# Design review: a minibinder against a Kineococcus TlpA family protein disulfide reductase

Target, the reductase or possibly one domain of it: MRGRVPPPAPGPLPARLALAPRRVVLASLVAAGLAGGTAYAGVRVATHDSLVGALAPPLAGRALDGSWFDLRSWRGGPVLLSVWTPGAAHCREQLRLLSSVQQDLLAGGVRIVGLATTPSPDACREALAASGAEGLLALPDEDGSRADAWGVRQESETFLVSGGGTVLDHLARPVDAPWLAQHATSA

Starting binder, 92 residues: MLEDIDEILDEKFEEIKEDPEAREEALEEFGRAVYELAEEDRLDLDEGINQFQFRFYRRYGLTEEELDELMDPERLREAAEEYRRRVEERAR

This is the structural model for those sequences.
Amino acid sequence: MRGRVPPPAPGPLPARLALAPRRVVLASLVAAGLAGGTAYAGVRVATHDSLVGALAPPLAGRALDGSWFDLRSWRGGPVLLSVWTPGAAHCREQLRLLSSVQQDLLAGGVRIVGLATTPSPDACREALAASGAEGLLALPDEDGSRADAWGVRQESETFLVSGGGTVLDHLARPVDAPWLAQHATSA
Amino acid sequence: MLEDIDEILDEKFEEIKEDPEAREEALEEFGRAVYELAEEDRLDLDEGINQFQFRFYRRYGLTEEELDELMDPERLREAAEEYRRRVEERAR
């Protein structure tokens, strides 16, 4: 009895496909081990906020407004990474809140960048427009790889990154005004 | 383990997006996935539901309304609670 329905019911390969070269069989066995290790590493990041205290994972790419973004170019001051998900319940409220405080945060030396977790960049632009938040910079995450690298497991999360690139704090729930007010003064 | 969940989601999503009966049949498996997510991080079941739902949002681009139509959150919670009870009975 397979304990759970994980799968993949079938063995990794049908018997006839298993006649494939030894390389294919070894890749399947290695992938299962590596996948377990990779998935296991991702779960560990999520279980303990393991990024807090560590160097921030790389984050770079073309933002939704067409500009190039690289987190390493924002060294020298704190960065608030706001993860938001178009279509999810709290997205519009979060975008409005972040847009309303962006100038105050910037005046205190804190910049905001978003990570928009959906396969559709158009949905991201629509959410920004509907919230009056088109001034917020955000990266798309069409394949989820950025969210995975940061250990994001919920529709709304926030990371505070120091000017030196170290993750200082992590909030694994929708951000709110009290939390932002508290962290806007922490510089 | 998390990758196994994603593969299960892809298979089930194709079944449930066009077939309401498949939605009901998938609830038991989804409830187990919620329980396993919550147990791994020592979260309550509501948090496990949030993490499970996020996989749909980020992978398929659904809105909350669309996801609730495919998978009623109250029924999902009930399925996860039932699975938890079975696990706890076996541990005693």
């Amino acid at each position: 009895m397979r304990g759970r329905v994980p799968p993949p019911a079938p063995g990794p390969l049908p018997a006839r496909l298993a006649l494939a070269p030894r390389r294919v069989v070894l890749a399947s066995l290695v992938a299962a081990g590596l996948a377990g290790g990779t998935a296991y590493a991702g779960v560990r990041v999520a279980t303990h906020d393991s990024l807090v205290g560590a160097l921030a994972p790389p984050l770079a790419g073309r933002a939704l407004d067409g500009s190039w973004f690289d987190l390493r170019s924002w060294r020298g001051g704190p960065v608030l990474l706001s993860v938001w998900t178009p279509g999810a319940a709290h997205c519009r409220e979060q975008l409005r809140l972040l847009s309303s405080v962006q100038q105050d945060l910037l005046a205190g030396g804190v910049r905001i960048v978003g990570l928009a977790t959906t396969p559709s960049p158009d949905a991201c632009r629509e959410a920004l427009a509907a919230s009056g938040a088109e001034g917020l910079l955000a990266l798309p995450d069409e394949d989820g790889s950025r969210a995975d690298a940061w250990g994001v497991r919920q529709e709304s999360e926030t990371f505070l990154v120091s000017g030196g690139g170290t993750v200082l704090d992590h909030l694994a729930r929708p951000v709110d005004a009290p939390w932002l007010a508290q962290h806007a003064t922490s510089a | 383990m998390l990758e196994d969940i994603d593969e299960i989601l892809d298979e089930k999503f194709e079944e449930i997006k066009e077939d309401p009966e498949a939605r009901e049949e998938a609830l038991e498996e989804f409830g187990r996935a919620v329980y396993e997510l919550a147990e791994e991080d020592r979260l309550d079941l509501d948090e496990g539901i949030n993490q499970f739902q996020f996989r749909f949002y980020r992978r398929y681009g659904l809105t909350e309304e669309e996801l609730d139509e495919l998978m009623d959150p109250e029924r999902l919670r009930e399925a996860a609670e039932e699975y938890r009870r079975r696990v706890e009975e076996r541990a005693r």

The site consisted mostly of target loops: Thr85 to Ala89, the stretch following Thr117, and Val152 to Glu155, with helical Asp148 nearby. The binder met it chiefly through helix 3, which carried Gln51, Phe54, Tyr57 and Arg58. All structures and binding changes here were computed from models of the interface, not measured.

Each mutant was built on and compared with the template, the best design up to that point. Its replacements were carried forward only if it outperformed that template.

## 1. E29D/D41L

Both positions lay in binder helix 2. Glu29 had no steady target contact, while Asp41 formed a salt bridge with target Arg153. The binder bearing E29D/D41L was predicted to stick far less well than the template. The pose changed, and neither new residue held the target. Leucine cannot pair with a positive charge, so the lost bridge was a likely cause, though it was not tested separately.

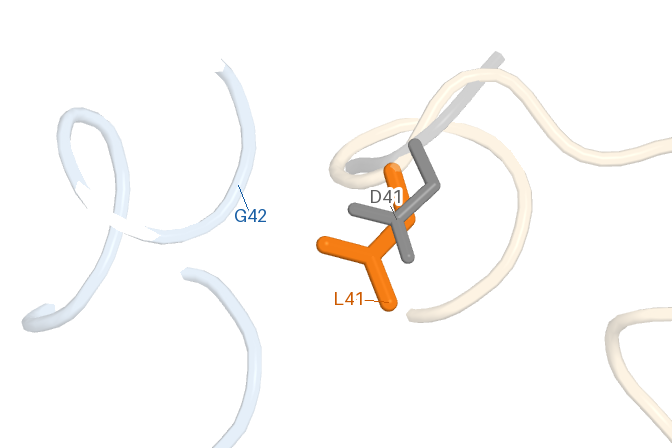
D41L near target Gly42, with the old binder laid onto the new pose; in close-ups the old side chain is gray, the new one orange and target residues blue. Only one of the repeated predictions is pictured each time, with dashes for its possible hydrogen bonds; the text goes by what most predictions agree on, which may be fewer bonds.

## 2. D4M/I8L

Asp4 and Ile8, in binder helix 1, made no lasting contact with the target. The computed call on D4M/I8L was better, and it became the template. The new residues made no steady contact either, but the pose shifted, bringing binder Leu2 against target Arg153 and binder Arg58 against target Gly144. The benefit was probably indirect and could not be assigned to either replacement.

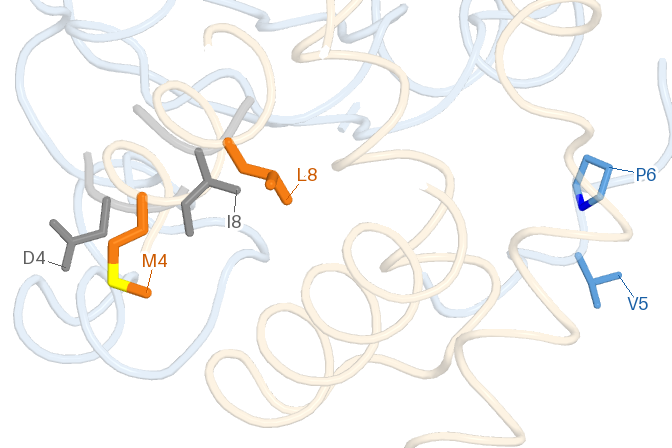
D4M/I8L with target Val5 and Pro6.

## 3. L2K

Leu2, in binder helix 1, packed against target Arg153. For L2K, the predicted result was a large loss of binding relative to the template. Lys2 made no steady contact. In the shifted pose, binder Gln51 gained packing on target Gln154, while binder Glu47 lost a hydrogen bond to it. Leucine can rest on arginine's hydrocarbon stem, whereas lysine's positive charge was probably unwelcome there.

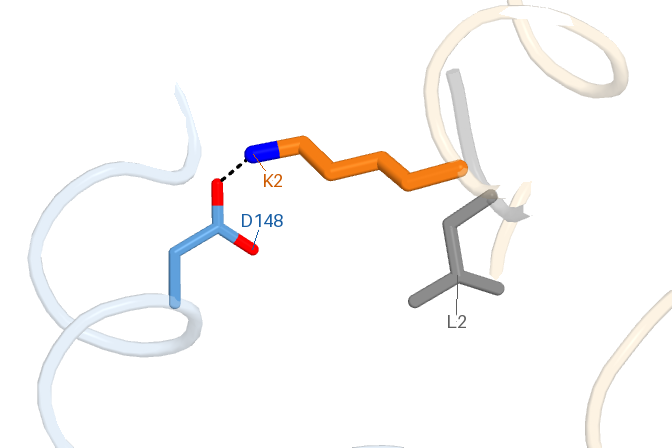
L2K near target Asp148, with the old binder laid onto the new pose.

## 4. Y60F/G61R

In the binder loop after helix 3, Tyr60 grazed target Pro119, and Gly61 grazed target Thr118 and Pro119. According to the prediction, Y60F/G61R made the binder much worse at holding the target. No reliable pose emerged, so the missing hydroxyl and the added charged side chain both remained possible causes.

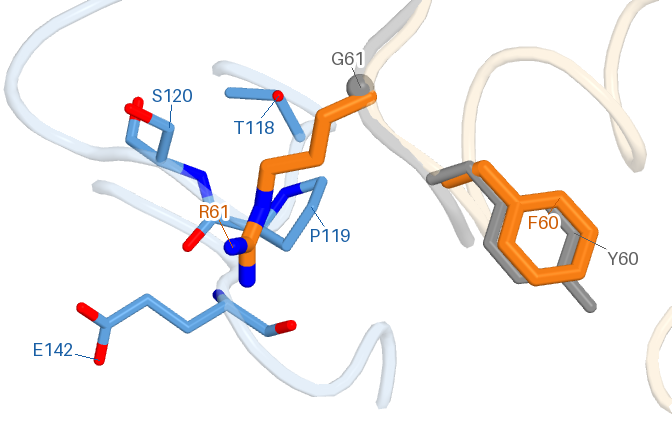
Y60F/G61R laid onto the template's pose, with target Thr118, Pro119, Ser120 and Glu142.

## 5. F54A

Phe54, in binder helix 3, packed against target Thr117, Val152, Arg153, Gln154 and Glu155. The binder bearing F54A was expected to stick far more weakly than the template, and it could not be placed with confidence. A methyl group presumably left bare most of the surface that the ring had covered.

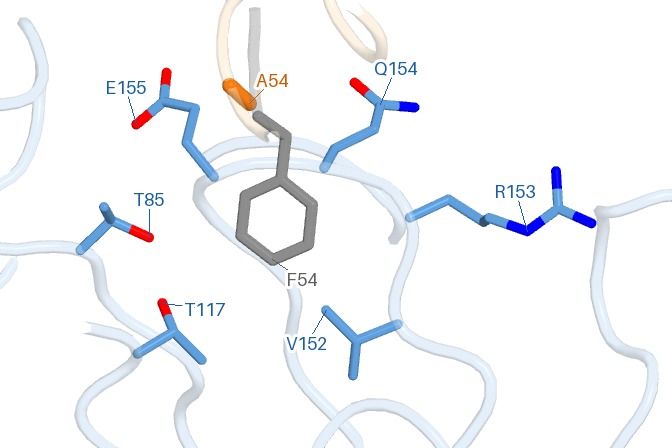
F54A laid onto the template's pose, with target Thr85, Thr117 and Val152 to Glu155.

## 6. D41T/Q51D

Binder Asp41 formed its salt bridge with target Arg153, while binder Gln51 hydrogen-bonded to and packed on the same arginine. D41T/Q51D drew a computed call of far worse. The new residues nevertheless both packed on Arg153, with Thr41 making a hydrogen bond and Asp51 a salt bridge. The pose shifted, however, costing the binder its Leu2 packing and Glu47 hydrogen bond. Moving the negative charge apparently did not reproduce the original fit.

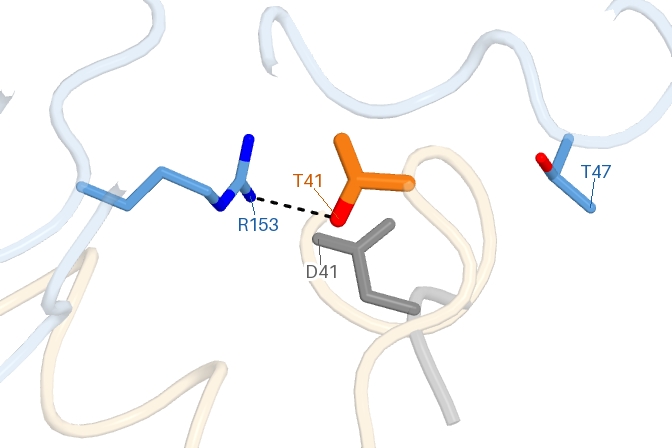
D41T with target Thr47 and Arg153.

## 7. D41F/R42G

Binder Asp41 paired with target Arg153, and the adjacent binder loop residue Arg42 had no steady contact. Modelled binding of D41F/R42G showed a steep loss relative to the template. Phe41 packed on Arg153 and Gly42 stayed clear of the target, while the Leu2 and Glu47 contacts again disappeared as the pose moved. Ring packing seemed a poor substitute for the charge pair, although glycine may also have loosened the loop.

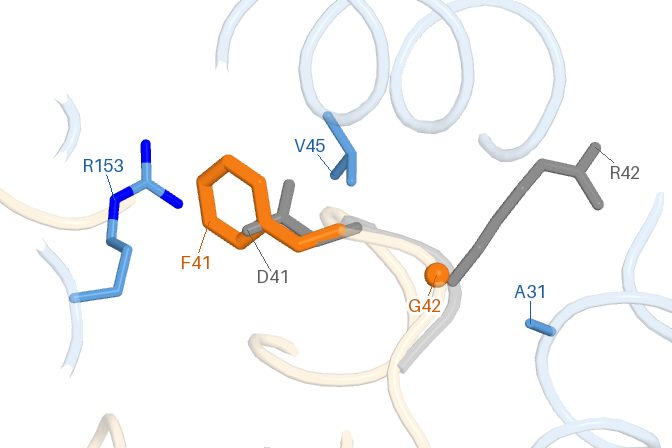
D41F/R42G with target Ala31, Val45 and Arg153, the old binder laid onto the new pose.

## 8. Y57F/R58Q

In binder helix 3, Tyr57 packed on target Thr85 and Ala88. Its neighbor Arg58 packed on target Gly144, hydrogen-bonded to that residue's backbone and formed a salt bridge with target Asp148. The prediction made Y57F/R58Q much poorer at holding the target. Phe57 kept the tyrosine's packing, but Gln58 only brushed its surroundings. In the shifted pose, binder Glu64 gained a hydrogen bond to the backbone of target Ala89. Losing arginine's reach and charge was the likelier cause, though neither replacement was isolated.

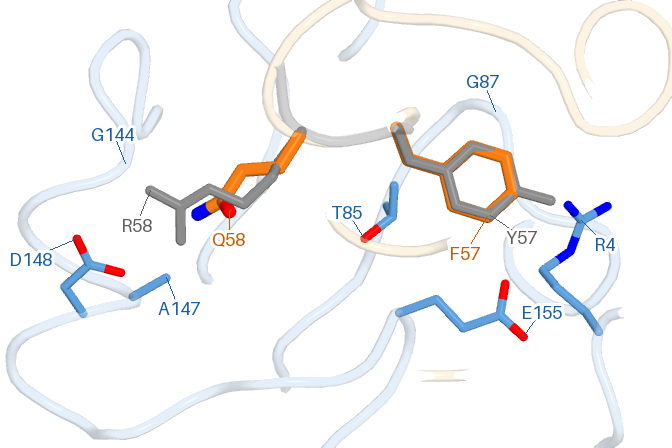
Y57F/R58Q with target residues including Thr85, Gly144 and Asp148, the old binder laid onto the new pose.

## 9. G61Y

Binder Gly61, lacking a side chain, only skimmed target Thr118 and Pro119. The binder bearing G61Y was predicted to stick better, and it became the template. Tyr61 packed against target Pro86, Ser120 and Ala123. The pose shifted, giving up the Glu47 hydrogen bond and the packing of binder Thr63 on target Gly87. Tyrosine's particular fit against this partly polar patch probably outweighed those losses.

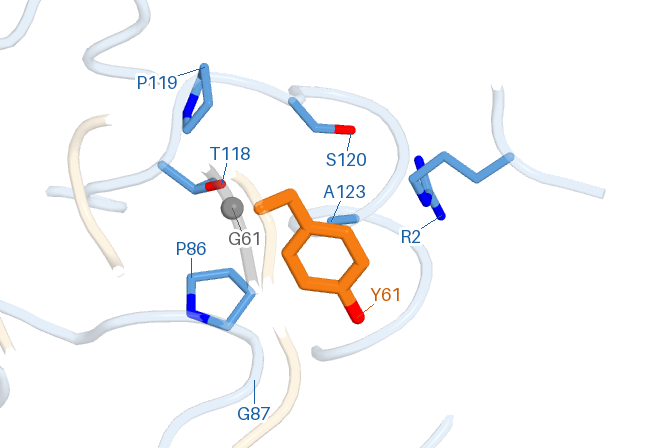
G61Y with target residues including Pro86, Ser120 and Ala123, the old binder laid onto the new pose.

## 10. E7Q/E64L

Glu7, in binder helix 1, had no steady contact. Glu64, in binder helix 4, packed on target Ala89 and shared a backbone-to-backbone hydrogen bond with target Gly87. For E7Q/E64L, the computed call was far worse, with no dependable pose. Leucine could in principle make the same backbone bond, so that contact did not explain the result.

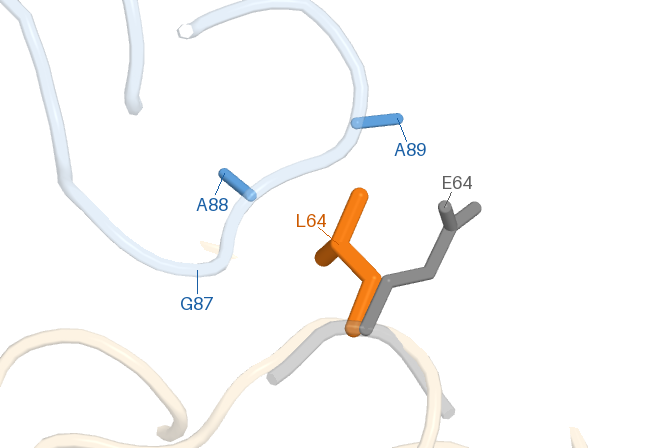
E64L laid onto the template's pose, with target Gly87, Ala88 and Ala89.

## 11. E3I/E64F

Glu3, in binder helix 1, did not engage the target, while binder Glu64 lay against target Gly87 and Ala89. The predicted result for E3I/E64F was a major loss of binding relative to the template. Its pose was uncertain. As in the previous mutant, a hydrophobic residue may have suited position 64 poorly, but the accompanying replacement could also have mattered.

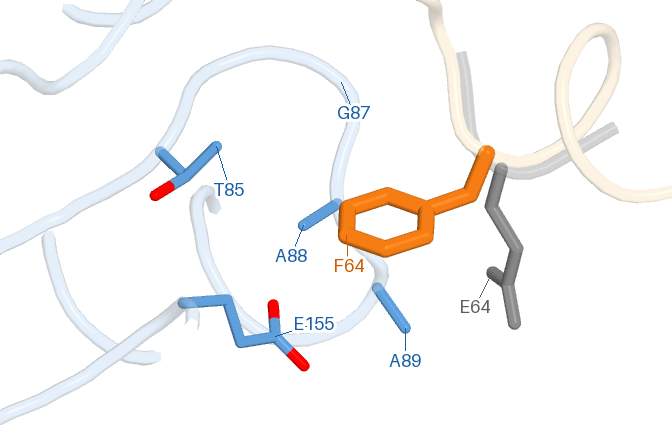
E64F laid onto the template's pose, with target Thr85, Gly87 to Ala89 and Glu155.

## 12. Y61F

Binder Tyr61 rested on target Pro86, Ser120 and Ala123. According to the prediction, Y61F left the binder far less able to hold the target, and no credible pose was found. Only the hydroxyl had been removed, suggesting that a ring alone was insufficient. No hydrogen bond to the target had been identified for that hydroxyl, so its role remained unexplained.

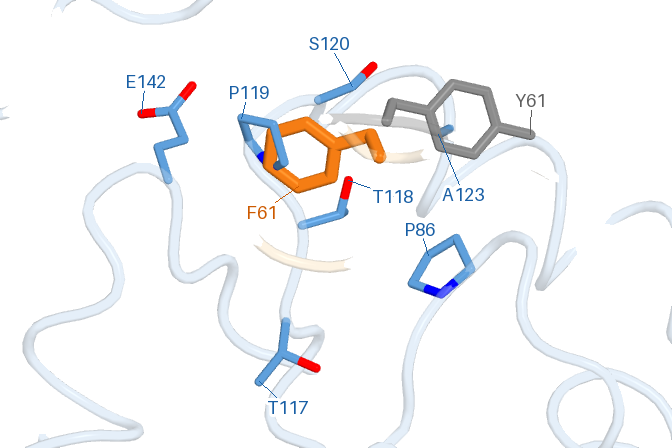
Y61F laid onto the template's pose, with target residues including Pro86, Ser120 and Ala123.

## 13. T63S

Thr63, in the binder loop before helix 4, made only glancing contact with target Gly87. The binder bearing T63S was expected to stick much less well than the template. Ser63 had no steady contact, and the pose shifted. So slight a contact hardly explained the loss; threonine's branched side chain may have helped shape the loop.

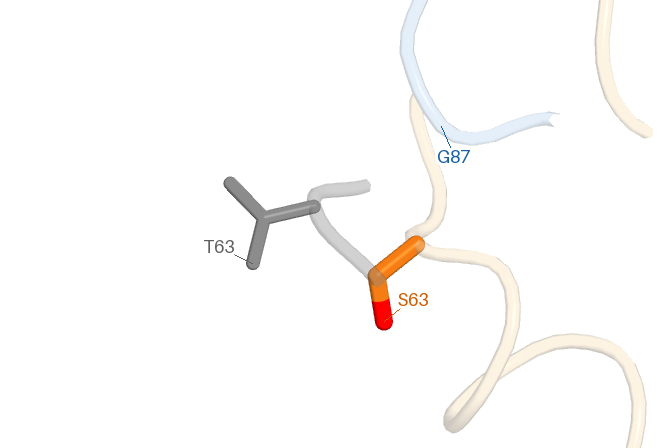
T63S with target Gly87.

## 14. E14F

Glu14, in binder helix 1, had no persistent target contact. E14F received a computed call of far worse. Phe14 had no such contact either, although the pose moved. The contacts offered no explanation.

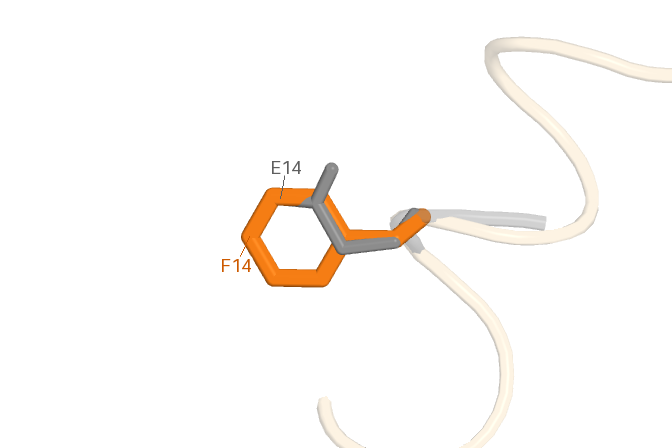
E14F with the old binder laid onto the new pose and no target residue close enough to draw.

## 15. L37M/E64L

Leu37, in binder helix 2, lightly touched target Arg153, and binder Glu64 met target Gly87 and Ala89. Modelled binding of L37M/E64L fell far below that of the template, without a trustworthy pose. The recurring loss with different partner replacements strengthened suspicion of hydrophobic residues at position 64, without proving the case.

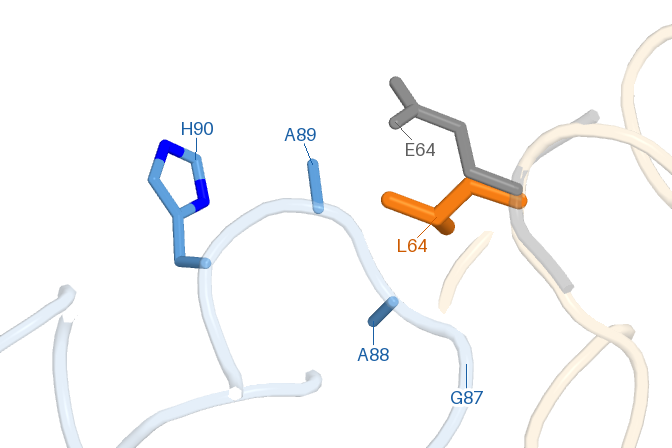
E64L laid onto the template's pose, with target Gly87 to His90.

## 16. E18M/R58N

Glu18, in binder helix 1, made no steady contact, whereas binder Arg58 engaged target Gly144 and Asp148. The prediction made E18M/R58N much worse at holding the target, and the pose was unresolved. Short, neutral asparagine could not supply the salt bridge. This fitted the earlier glutamine result, though Met18 might have contributed.

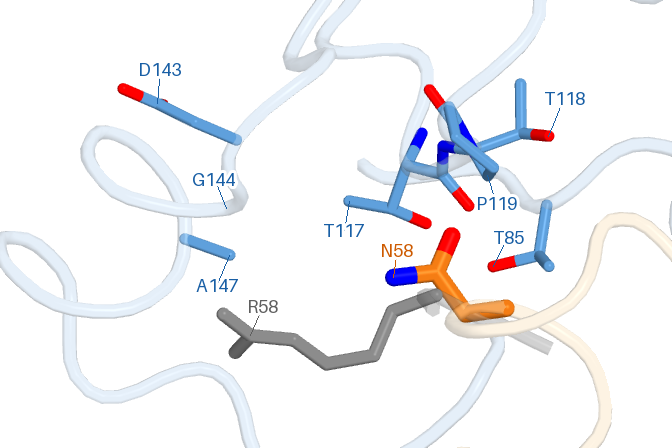
R58N laid onto the template's pose, with target residues including Thr117, Asp143, Gly144 and Ala147.

## 17. F54Q

Binder Phe54 covered target Thr117 and the Val152 to Glu155 loop. The binder bearing F54Q was predicted to stick far more poorly than the template, and it had no convincing placement. Glutamine restored some of the bulk that alanine lacked, but a flexible polar chain probably could not replace a flat ring.

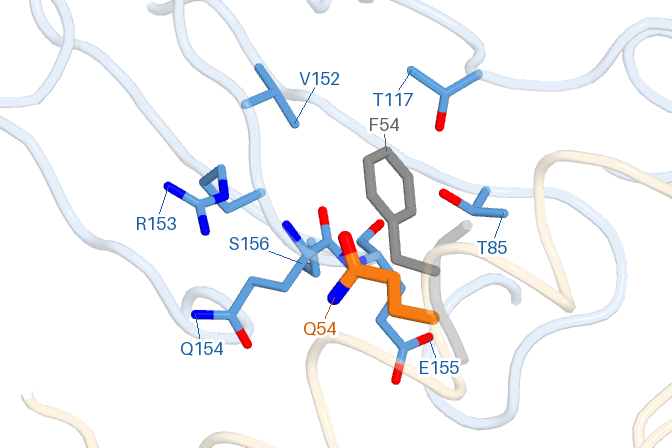
F54Q laid onto the template's pose, with target Thr85, Thr117 and Val152 to Ser156.

## 18. K17R/F54L

Lys17, in binder helix 1, had no lasting target contact, while binder Phe54 packed on target Thr117 and Val152 to Glu155. The computed call on K17R/F54L was far worse, again without a reliable pose. Together with the alanine and glutamine results, this suggested that position 54 needed ring shape as well as hydrophobicity, although K17R was not excluded as a cause.

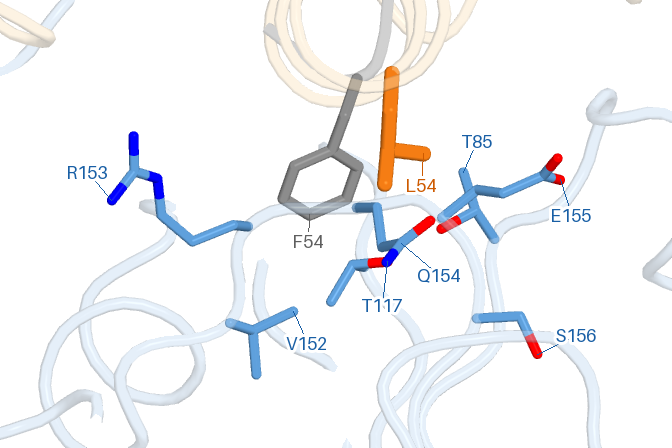
F54L laid onto the template's pose, with target Thr85, Thr117 and Val152 to Ser156.

## The final design

The best design was mutant 9, carrying D4M/I8L/G61Y. Its predicted binding was far better than that of the starting binder, and its interface was modelled with confidence.

Final binder: MLEMIDELLDEKFEEIKEDPEAREEALEEFGRAVYELAEEDRLDLDEGINQFQFRFYRRYYLTEEELDELMDPERLREAAEEYRRRVEERAR

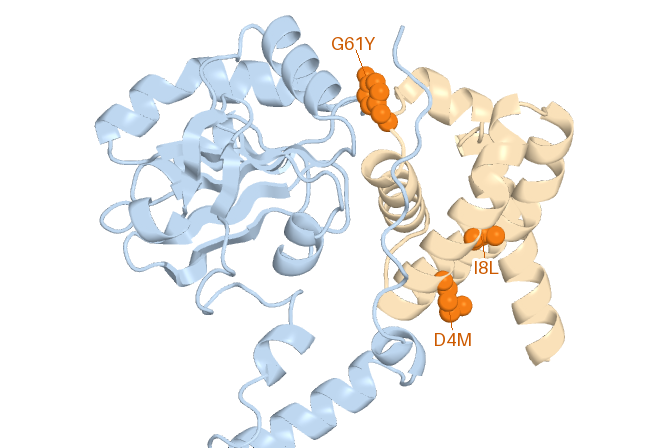
The final complex, with the target pale blue, the binder pale orange and side chains differing from the start shown as orange spheres.

## What the target wants from a binder

The predictions favored a broad aromatic side chain at binder position 54, where phenylalanine covered target Thr117 and Val152 to Glu155. Around target Arg153, they favored an acid at binder position 41, hydrogen-bonding glutamine at 51 and nonpolar leucine at 2. Binder position 58 appeared to need arginine's length and charge to engage target Gly144 and Asp148.

Target Pro86, Ser120 and Ala123 were best served by tyrosine at binder position 61, hydroxyl included. The ring of binder Tyr57 covered target Thr85 and Ala88, and binder Glu64 held target Gly87 and Ala89. Positions 41, 51, 57, 58 and 64 were only changed in pairs, so their preferences were less certain.

The predictions argued against smaller side chains at binder position 54, lysine at 2, neutral residues at 41 or 58, and hydrophobic ones at 64. Conservative replacements such as Y61F and T63S were not safe, nor was E14F away from the interface. The joint benefit of Met4 and Leu8 likewise suggested that residues without target contacts could influence how the binder sat.